Designing a minibinder against a bacterial four-helix bundle

The target is a bacterial four-helix bundle protein, and the binder is a helical miniprotein of 70 residues.

Target sequence: MAVRKLESLDAWRVAQELAYQAYVLTLEQGLAKHFALIDQVRRASLSVPANIAEGYALGTTLQFLRCLKLALGSTVELKSHLAVLRRLPIRLDSDVNAVITLSDRVARMIIGLIRSLGCRPR

Starting binder: SRFDRFLEESDEALRLAMRFWRALKRMRRRGDGDAEEAFRRFFELMEAGDAEALERFLREFLARARRRRQ

Co-folded model of the target and the binder:
Amino acid sequence: MAVRKLESLDAWRVAQELAYQAYVLTLEQGLAKHFALIDQVRRASLSVPANIAEGYALGTTLQFLRCLKLALGSTVELKSHLAVLRRLPIRLDSDVNAVITLSDRVARMIIGLIRSLGCRPR
Amino acid sequence: SRFDRFLEESDEALRLAMRFWRALKRMRRRGDGDAEEAFRRFFELMEAGDAEALERFLREFLARARRRRQ
Repeated sequence: MAVRKLESLDAWRVAQELAYQAYVLTLEQGLAKHFALIDQVRRASLSVPANIAEGYALGTTLQFLRCLKLALGSTVELKSHLAVLRRLPIRLDSDVNAVITLSDRVARMIIGLIRSLGCRPR
Repeated sequence: SRFDRFLEESDEALRLAMRFWRALKRMRRRGDGDAEEAFRRFFELMEAGDAEALERFLREFLARARRRRQ
């Protein structure tokens, strides 16, 4: 229980950092006219920590697993949007590859939680 | 980080932050334009490192979100 609480908090904290870094990317002047991409990045990035928080608050392992799978889906969706953003011929002060790397880290943390919760009795 | 320190202060701080993210998701799904302002304010206050200001913001935001659902 204590280990899963710490792992859940760590995943949530890194997910919040991912959401922040993704948000900062959408403020870049070079991206300003790409309204739809900005909206998709913000929506997906916001959903990652929000789903972890919802699952954690719901209180059962099955509900948490469901929310973690939704958070993972949002993380993959975010990475897809960032891959599109990376291909744009625009100048960015932010390092998109660093944000993509962070999304991979968040995905790995979520997968680890799913595996840990799914393999343990109770 | 300054956010990690805020979360470690109490179980209440942790619960407020988690409730914020859940409420923000609900607001965004229904097209509430205040969601982006709240998102911006949250990160601004986190970066400033003022735990009391962040807690006040979270409490006020959640209270407003509750009233707007009524």

The site is a helical surface spanning target residues Leu9 to Tyr23 and Asp39 to Leu58. Every structure and every change in binding here is computed, not measured. Each candidate carries mutations in the binder and is compared with its parent, the best design so far.

Do F3Y and W21A together disrupt association with the target?

Prediction: Yes, association is disrupted. In the parent, loop residue Phe3 rests on target Gln16, while Trp21 in helix 2 hydrogen-bonds to Gln16 and lies against target Trp12, Leu46, Pro49 and Ala50. The candidate cannot be placed reliably. Losing the large tryptophan ring is the likelier cause, though neither mutation is tested alone.

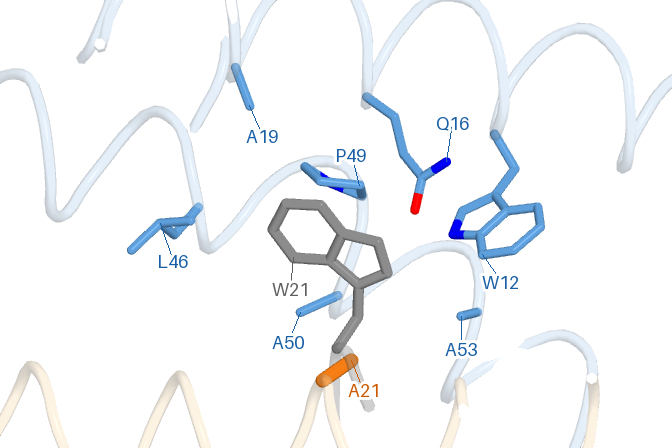
W21A near target Trp12, Gln16 and Leu46, with the old side chain gray, the new one orange and target residues blue. Each close-up shows one of several predicted models, with close polar atoms joined by dashes; the text goes by what most predictions agree on, which may be fewer bonds.

Would E36D hurt how the binder sticks?

Prediction: No, it should help. Glu36 in helix 3 forms a salt bridge with target Arg42, whereas the shorter aspartate makes no lasting contact here. The contacts do not explain the gain. This becomes the parent.

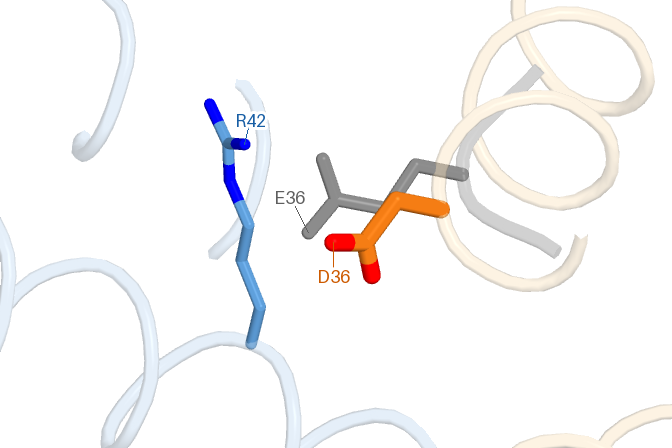
E36D beside target Arg42.

Is the E9P, F39M candidate better, worse or a tie?

Prediction: Better. Loop position 9 stays off the target. In helix 3, Met39 keeps phenylalanine's contacts with target Tyr23 and Leu46 but leaves Ala19, and binder Phe43 now reaches Tyr23. A flexible hydrophobic chain may let its neighbor settle, although proline could also contribute. Both carry forward.

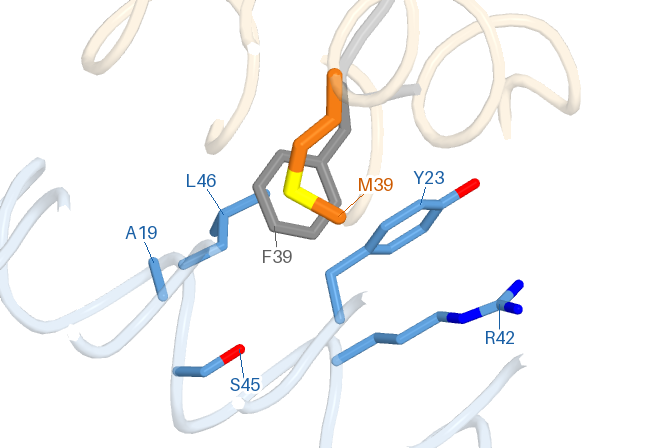
F39M among target Ala19, Tyr23 and Leu46.

Do R28A and F42L make a better, worse or equivalent binder?

Prediction: A worse binder. Arg28 in helix 2 pairs with target Asp39 and leans on Leu46; alanine only touches target Arg43, which also gains a salt bridge to binder Asp36. In helix 3, leucine loses Phe42's faint contact with target Gln16. Either loss could matter, and the parent stays.

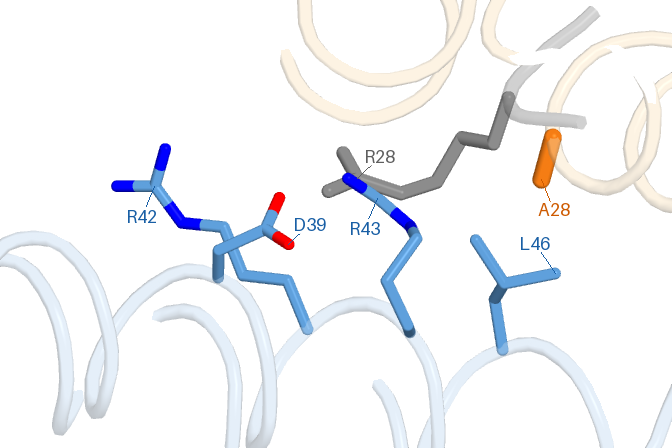
R28A near target Asp39, Arg43 and Leu46.

Suppose P9L and F42Y are introduced. What happens to binding?

Prediction: It likely improves. Leu9 remains away from the target, but Tyr42, with its added hydroxyl, turns a glancing contact with target Gln16 into packing and a hydrogen bond. Binder Phe6 also gains target Trp12 and Arg13, while Leu14 and Phe43 give up some packing. The credit cannot be divided, and both mutations are kept.

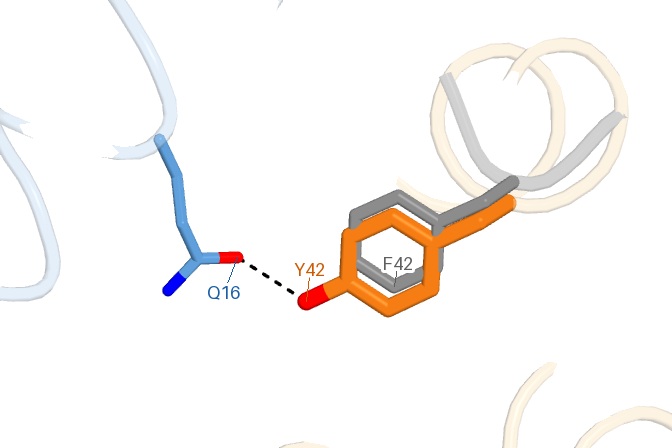
F42Y beside target Gln16.

True or false: does the L7G, M18D candidate bind less tightly than its parent?

Prediction: True, far less tightly. Glycine removes Leu7's contact with target Leu9 and may loosen helix 1. Met18 in helix 2 lies on target Trp12, Ala53 and Tyr56; aspartate loses Tyr56 and sets a charge against the remaining nonpolar surface, which is probably costly. Both are dropped.

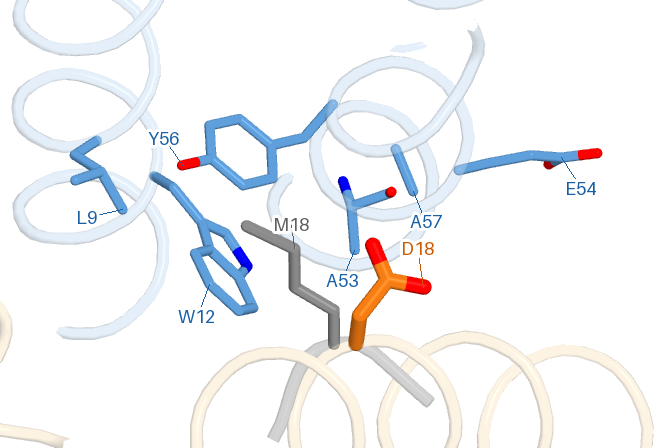
M18D among target Trp12, Ala53 and Tyr56.

Do L9P and R28Q disrupt association?

Prediction: No, association is essentially unaffected. Position 9 again makes no contact. Gln28 trades the salt bridge with target Asp39 for hydrogen bonds to target Ser47 and the Arg43 backbone, while binder Phe6 loses its packing. Gains and losses may cancel, and the parent stays.

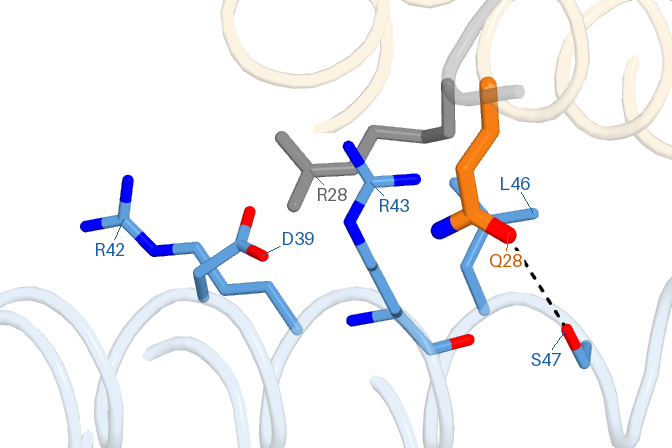
R28Q near target Asp39, Arg43 and Ser47.

Would R28V hurt how the binder sticks?

Prediction: Yes, it should hurt. Valine touches target Arg43 and Leu46, but it loses the bridge to Asp39 and cannot hydrogen-bond through its side chain. This charged edge of the site seems to prefer a polar partner. Arginine stays.

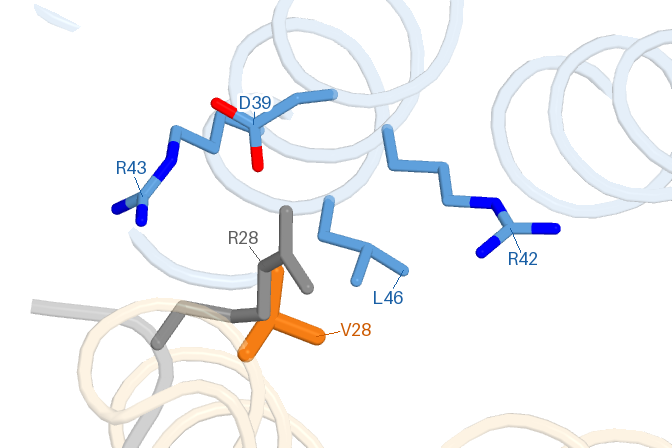
R28V near target Asp39, Arg43 and Leu46.

Is the K25L, R28Q candidate better, worse or a tie?

Prediction: Better. In helix 2, Leu25 keeps lysine's packing on target Ala50 but gives up its polar bonds to Asn51 and Glu54. Binder Arg22 takes over the salt bridge with Glu54, and Gln28 again bonds to target Ser47 and the Arg43 backbone. Leucine may suit the nonpolar Ala50, though its effect is not isolated. This is the new parent.

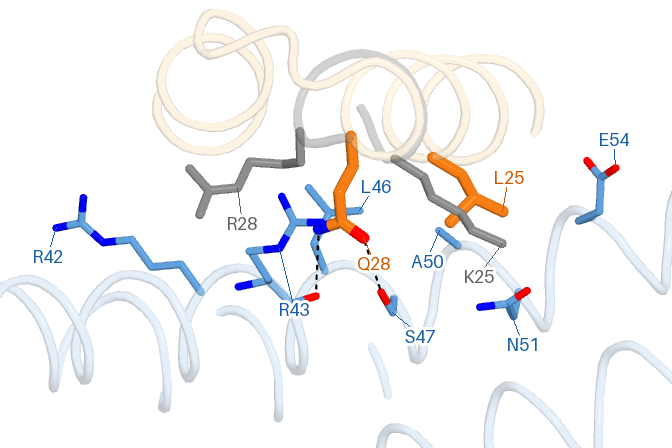
K25L and R28Q along target Arg43, Ser47, Ala50 and Glu54.

Do L7F and A35M make a better, worse or equivalent binder?

Prediction: A much worse binder. Leu7 only brushes target Arg13, while Phe7 reaches target Leu6, Leu9 and Asp10. In helix 3, Ala35 grazes target Leu46, while Met35 presses on it and Tyr23. Yet binder Arg22 loses target Ala57 and binder Phe43 loses target Ala19, so the added bulk may unseat the helices. Neither is kept.

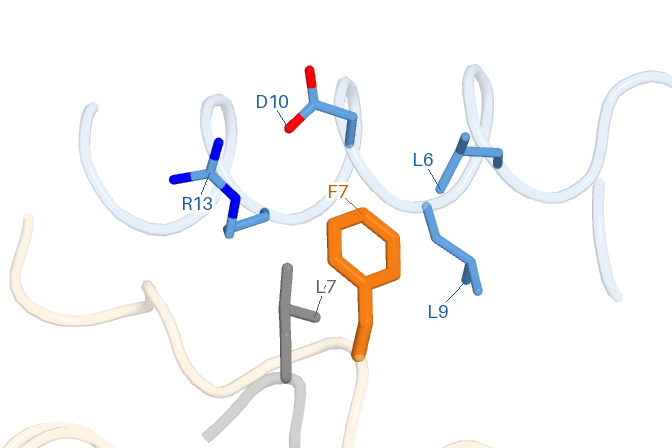
L7F near target Leu6, Leu9, Asp10 and Arg13.

Suppose R2P and E8D are introduced. What happens to binding?

Prediction: It likely improves. In the N-terminal loop, Pro2 keeps arginine's contact with target Tyr20 and loses its salt bridge to Glu17, which hydrogen-bonds to binder Ser1 instead. Position 8 in helix 1 stays off the target. Proline may steady the loop, but contacts elsewhere shift both ways, leaving the cause unclear. Both carry forward.

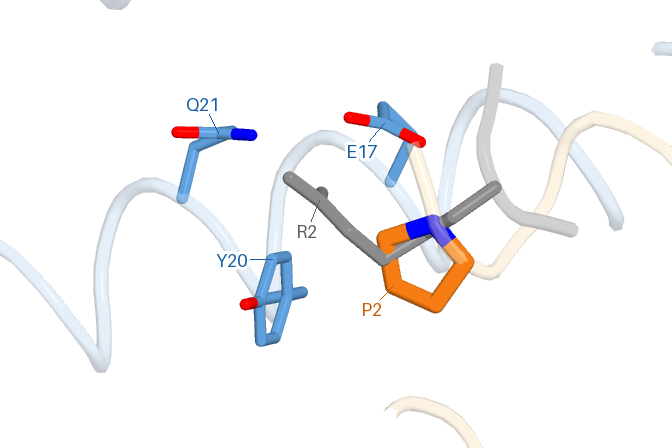
R2P beside target Glu17 and Tyr20.

True or false: does the F6Y, L24M candidate bind less tightly than its parent?

Prediction: True, it binds less tightly. Tyr6 in helix 1 keeps phenylalanine's packing on target Trp12, Arg13 and Gln16, adding a hydrogen bond to Gln16. Met24 in helix 2 touches target Leu46 as leucine does. Lost packing from binder Leu7 and Leu25 may outweigh the new bond. The parent stays.

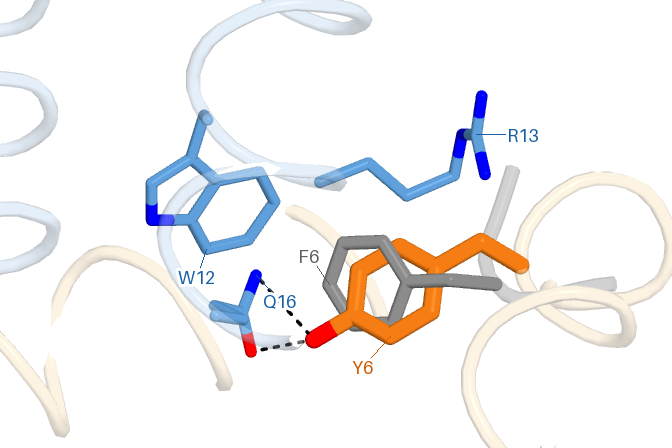
F6Y against target Trp12, Arg13 and Gln16.

Do M18F and W21Y disrupt association?

Prediction: Yes, association is severely disrupted. Phe18 gains target Leu9 but loses Ala57. Tyr21 preserves the hydrogen bond to target Gln16 but no longer reaches Leu46, and binder Arg22 leaves target Ala53. Shape probably matters here as much as hydrophobicity. Both are dropped.

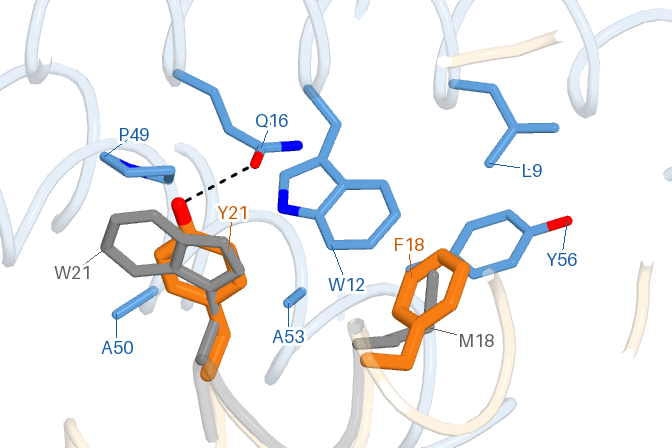
M18F and W21Y among target Trp12, Gln16, Ala53 and Tyr56.

Would F3Q hurt how the binder sticks?

Prediction: Yes, it should hurt. Phe3 covers target Gln16, Glu17 and Tyr20, whereas glutamine finds no stable contact. Binder Ser1 and Pro2 also let go, and Arg5 takes up Glu17 and Tyr20. The ring appears to hold this loop in place, and it stays.

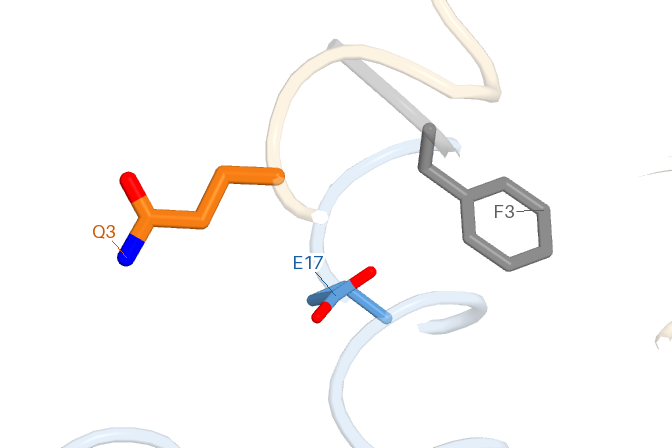
F3Q near target Glu17, with the old binder superimposed on the new pose.

Is the F3I, Q28H candidate better, worse or a tie?

Prediction: Worse. Ile3 retains target Gln16 and Glu17 but misses Tyr20. His28 rests on target Arg43 and Leu46 without glutamine's hydrogen bonds, and binder Phe6, Leu7 and Phe43 lose some packing. Either mutation could be responsible, and neither is kept.

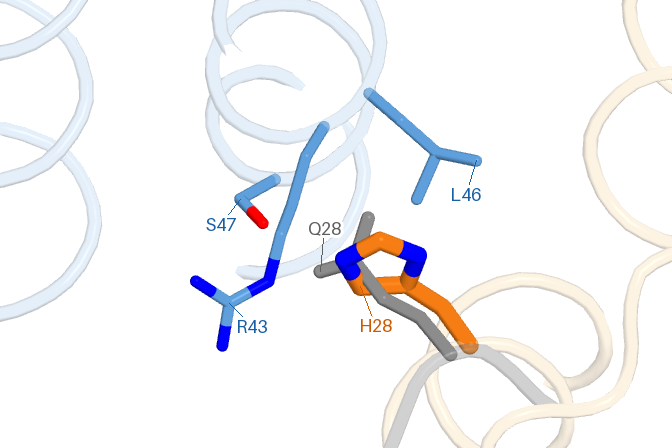
Q28H near target Arg43, Leu46 and Ser47.

Do L25S and Q28E make a better, worse or equivalent binder?

Prediction: A worse binder. Leu25 now spans target Ala50, Asn51 and Glu54, while little serine only skims Leu46 and Ala50. Glu28 exchanges glutamine's hydrogen bonds for a salt bridge with target Arg43, which apparently does not repay the losses. The parent stays.

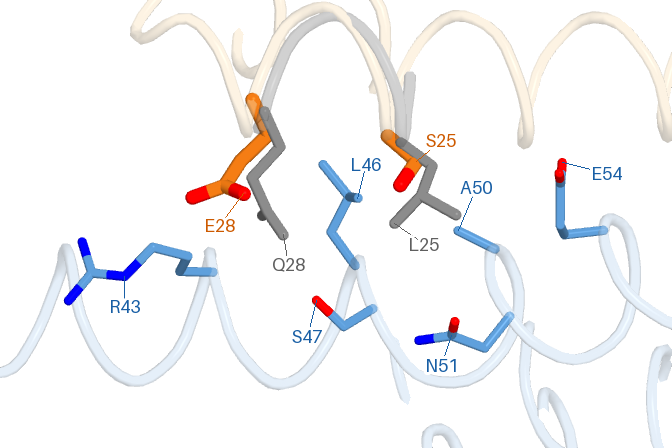
L25S and Q28E along target Arg43, Ser47, Ala50 and Glu54.

Suppose Y42F and E47K are introduced. What happens to binding?

Prediction: Probably little change at all. In helix 3, Phe42 loses the hydrogen bond to target Gln16, and Lys47 only grazes target Tyr20, to which glutamate hydrogen-bonds. These bonds seem dispensable, unless something hidden compensates. The parent is retained.

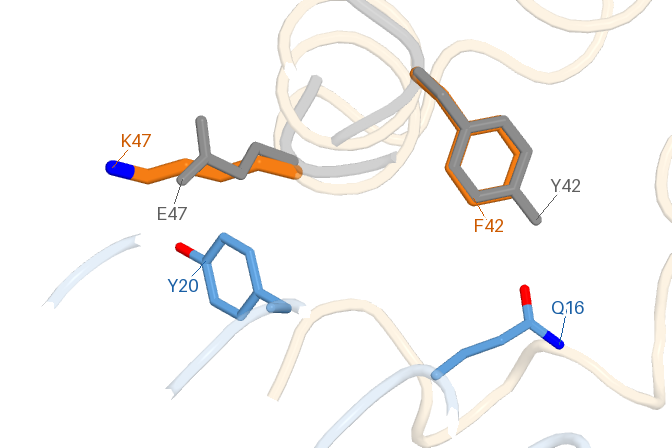
Y42F and E47K near target Gln16 and Tyr20.

True or false: does the Q28D candidate bind less tightly than its parent?

Prediction: False; binding is roughly equal. The shorter aspartate touches target Leu46 and loses the bonds to Ser47 and the Arg43 backbone, while binder Asp36 gains a salt bridge with target Arg42. That may compensate, or glutamine's bonds may contribute little. Gln28 stays.

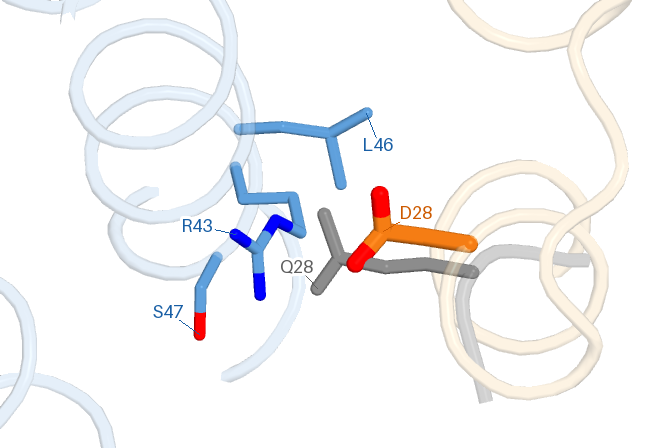
Q28D near target Arg43, Leu46 and Ser47.

The best design overall carries R2P, E8D, E9L, K25L, R28Q, E36D, F39M and F42Y. It is predicted to bind far better than the start, with a confidently modelled interface.

Final binder: SPFDRFLDLSDEALRLAMRFWRALLRMQRRGDGDADEAMRRYFELMEAGDAEALERFLREFLARARRRRQ

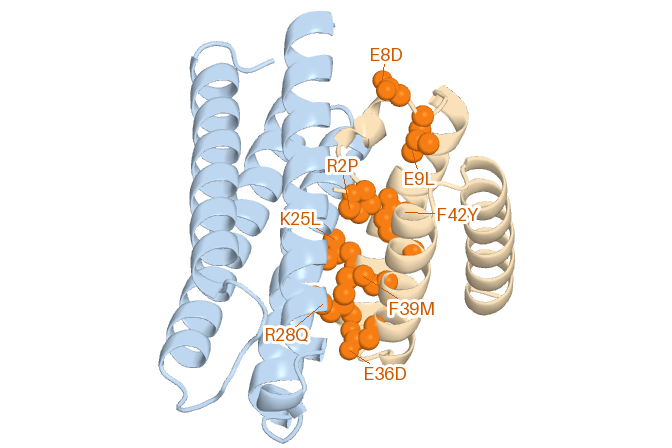
The final complex, with the target pale blue, the binder pale orange and side chains that differ from the start as orange spheres.

For this target, the predictions favor a well-fitted hydrophobic center: binder Trp21 between target Trp12, Gln16, Leu46, Pro49 and Ala50, and binder Met18 on target Trp12, Ala53, Tyr56 and Ala57. Around it, they favor phenylalanine at binder position 3 over target Glu17 and Tyr20, Phe6 on target Trp12, Leu25 on target Ala50, and Met39 and Phe43 on target Tyr23. Most of these preferences rest on paired mutations, so individual roles are inferred.

At the edges, the predictions favor aspartate at binder position 36 and a polar residue such as glutamine or aspartate at 28, and accept either tyrosine or phenylalanine at 42. They argue against shrinking, reshaping or charging the center, adding bulk at 7 and 35 together, and placing valine at 28. An extra salt bridge or hydrogen bond does not reliably improve predicted binding, especially when packing is lost elsewhere.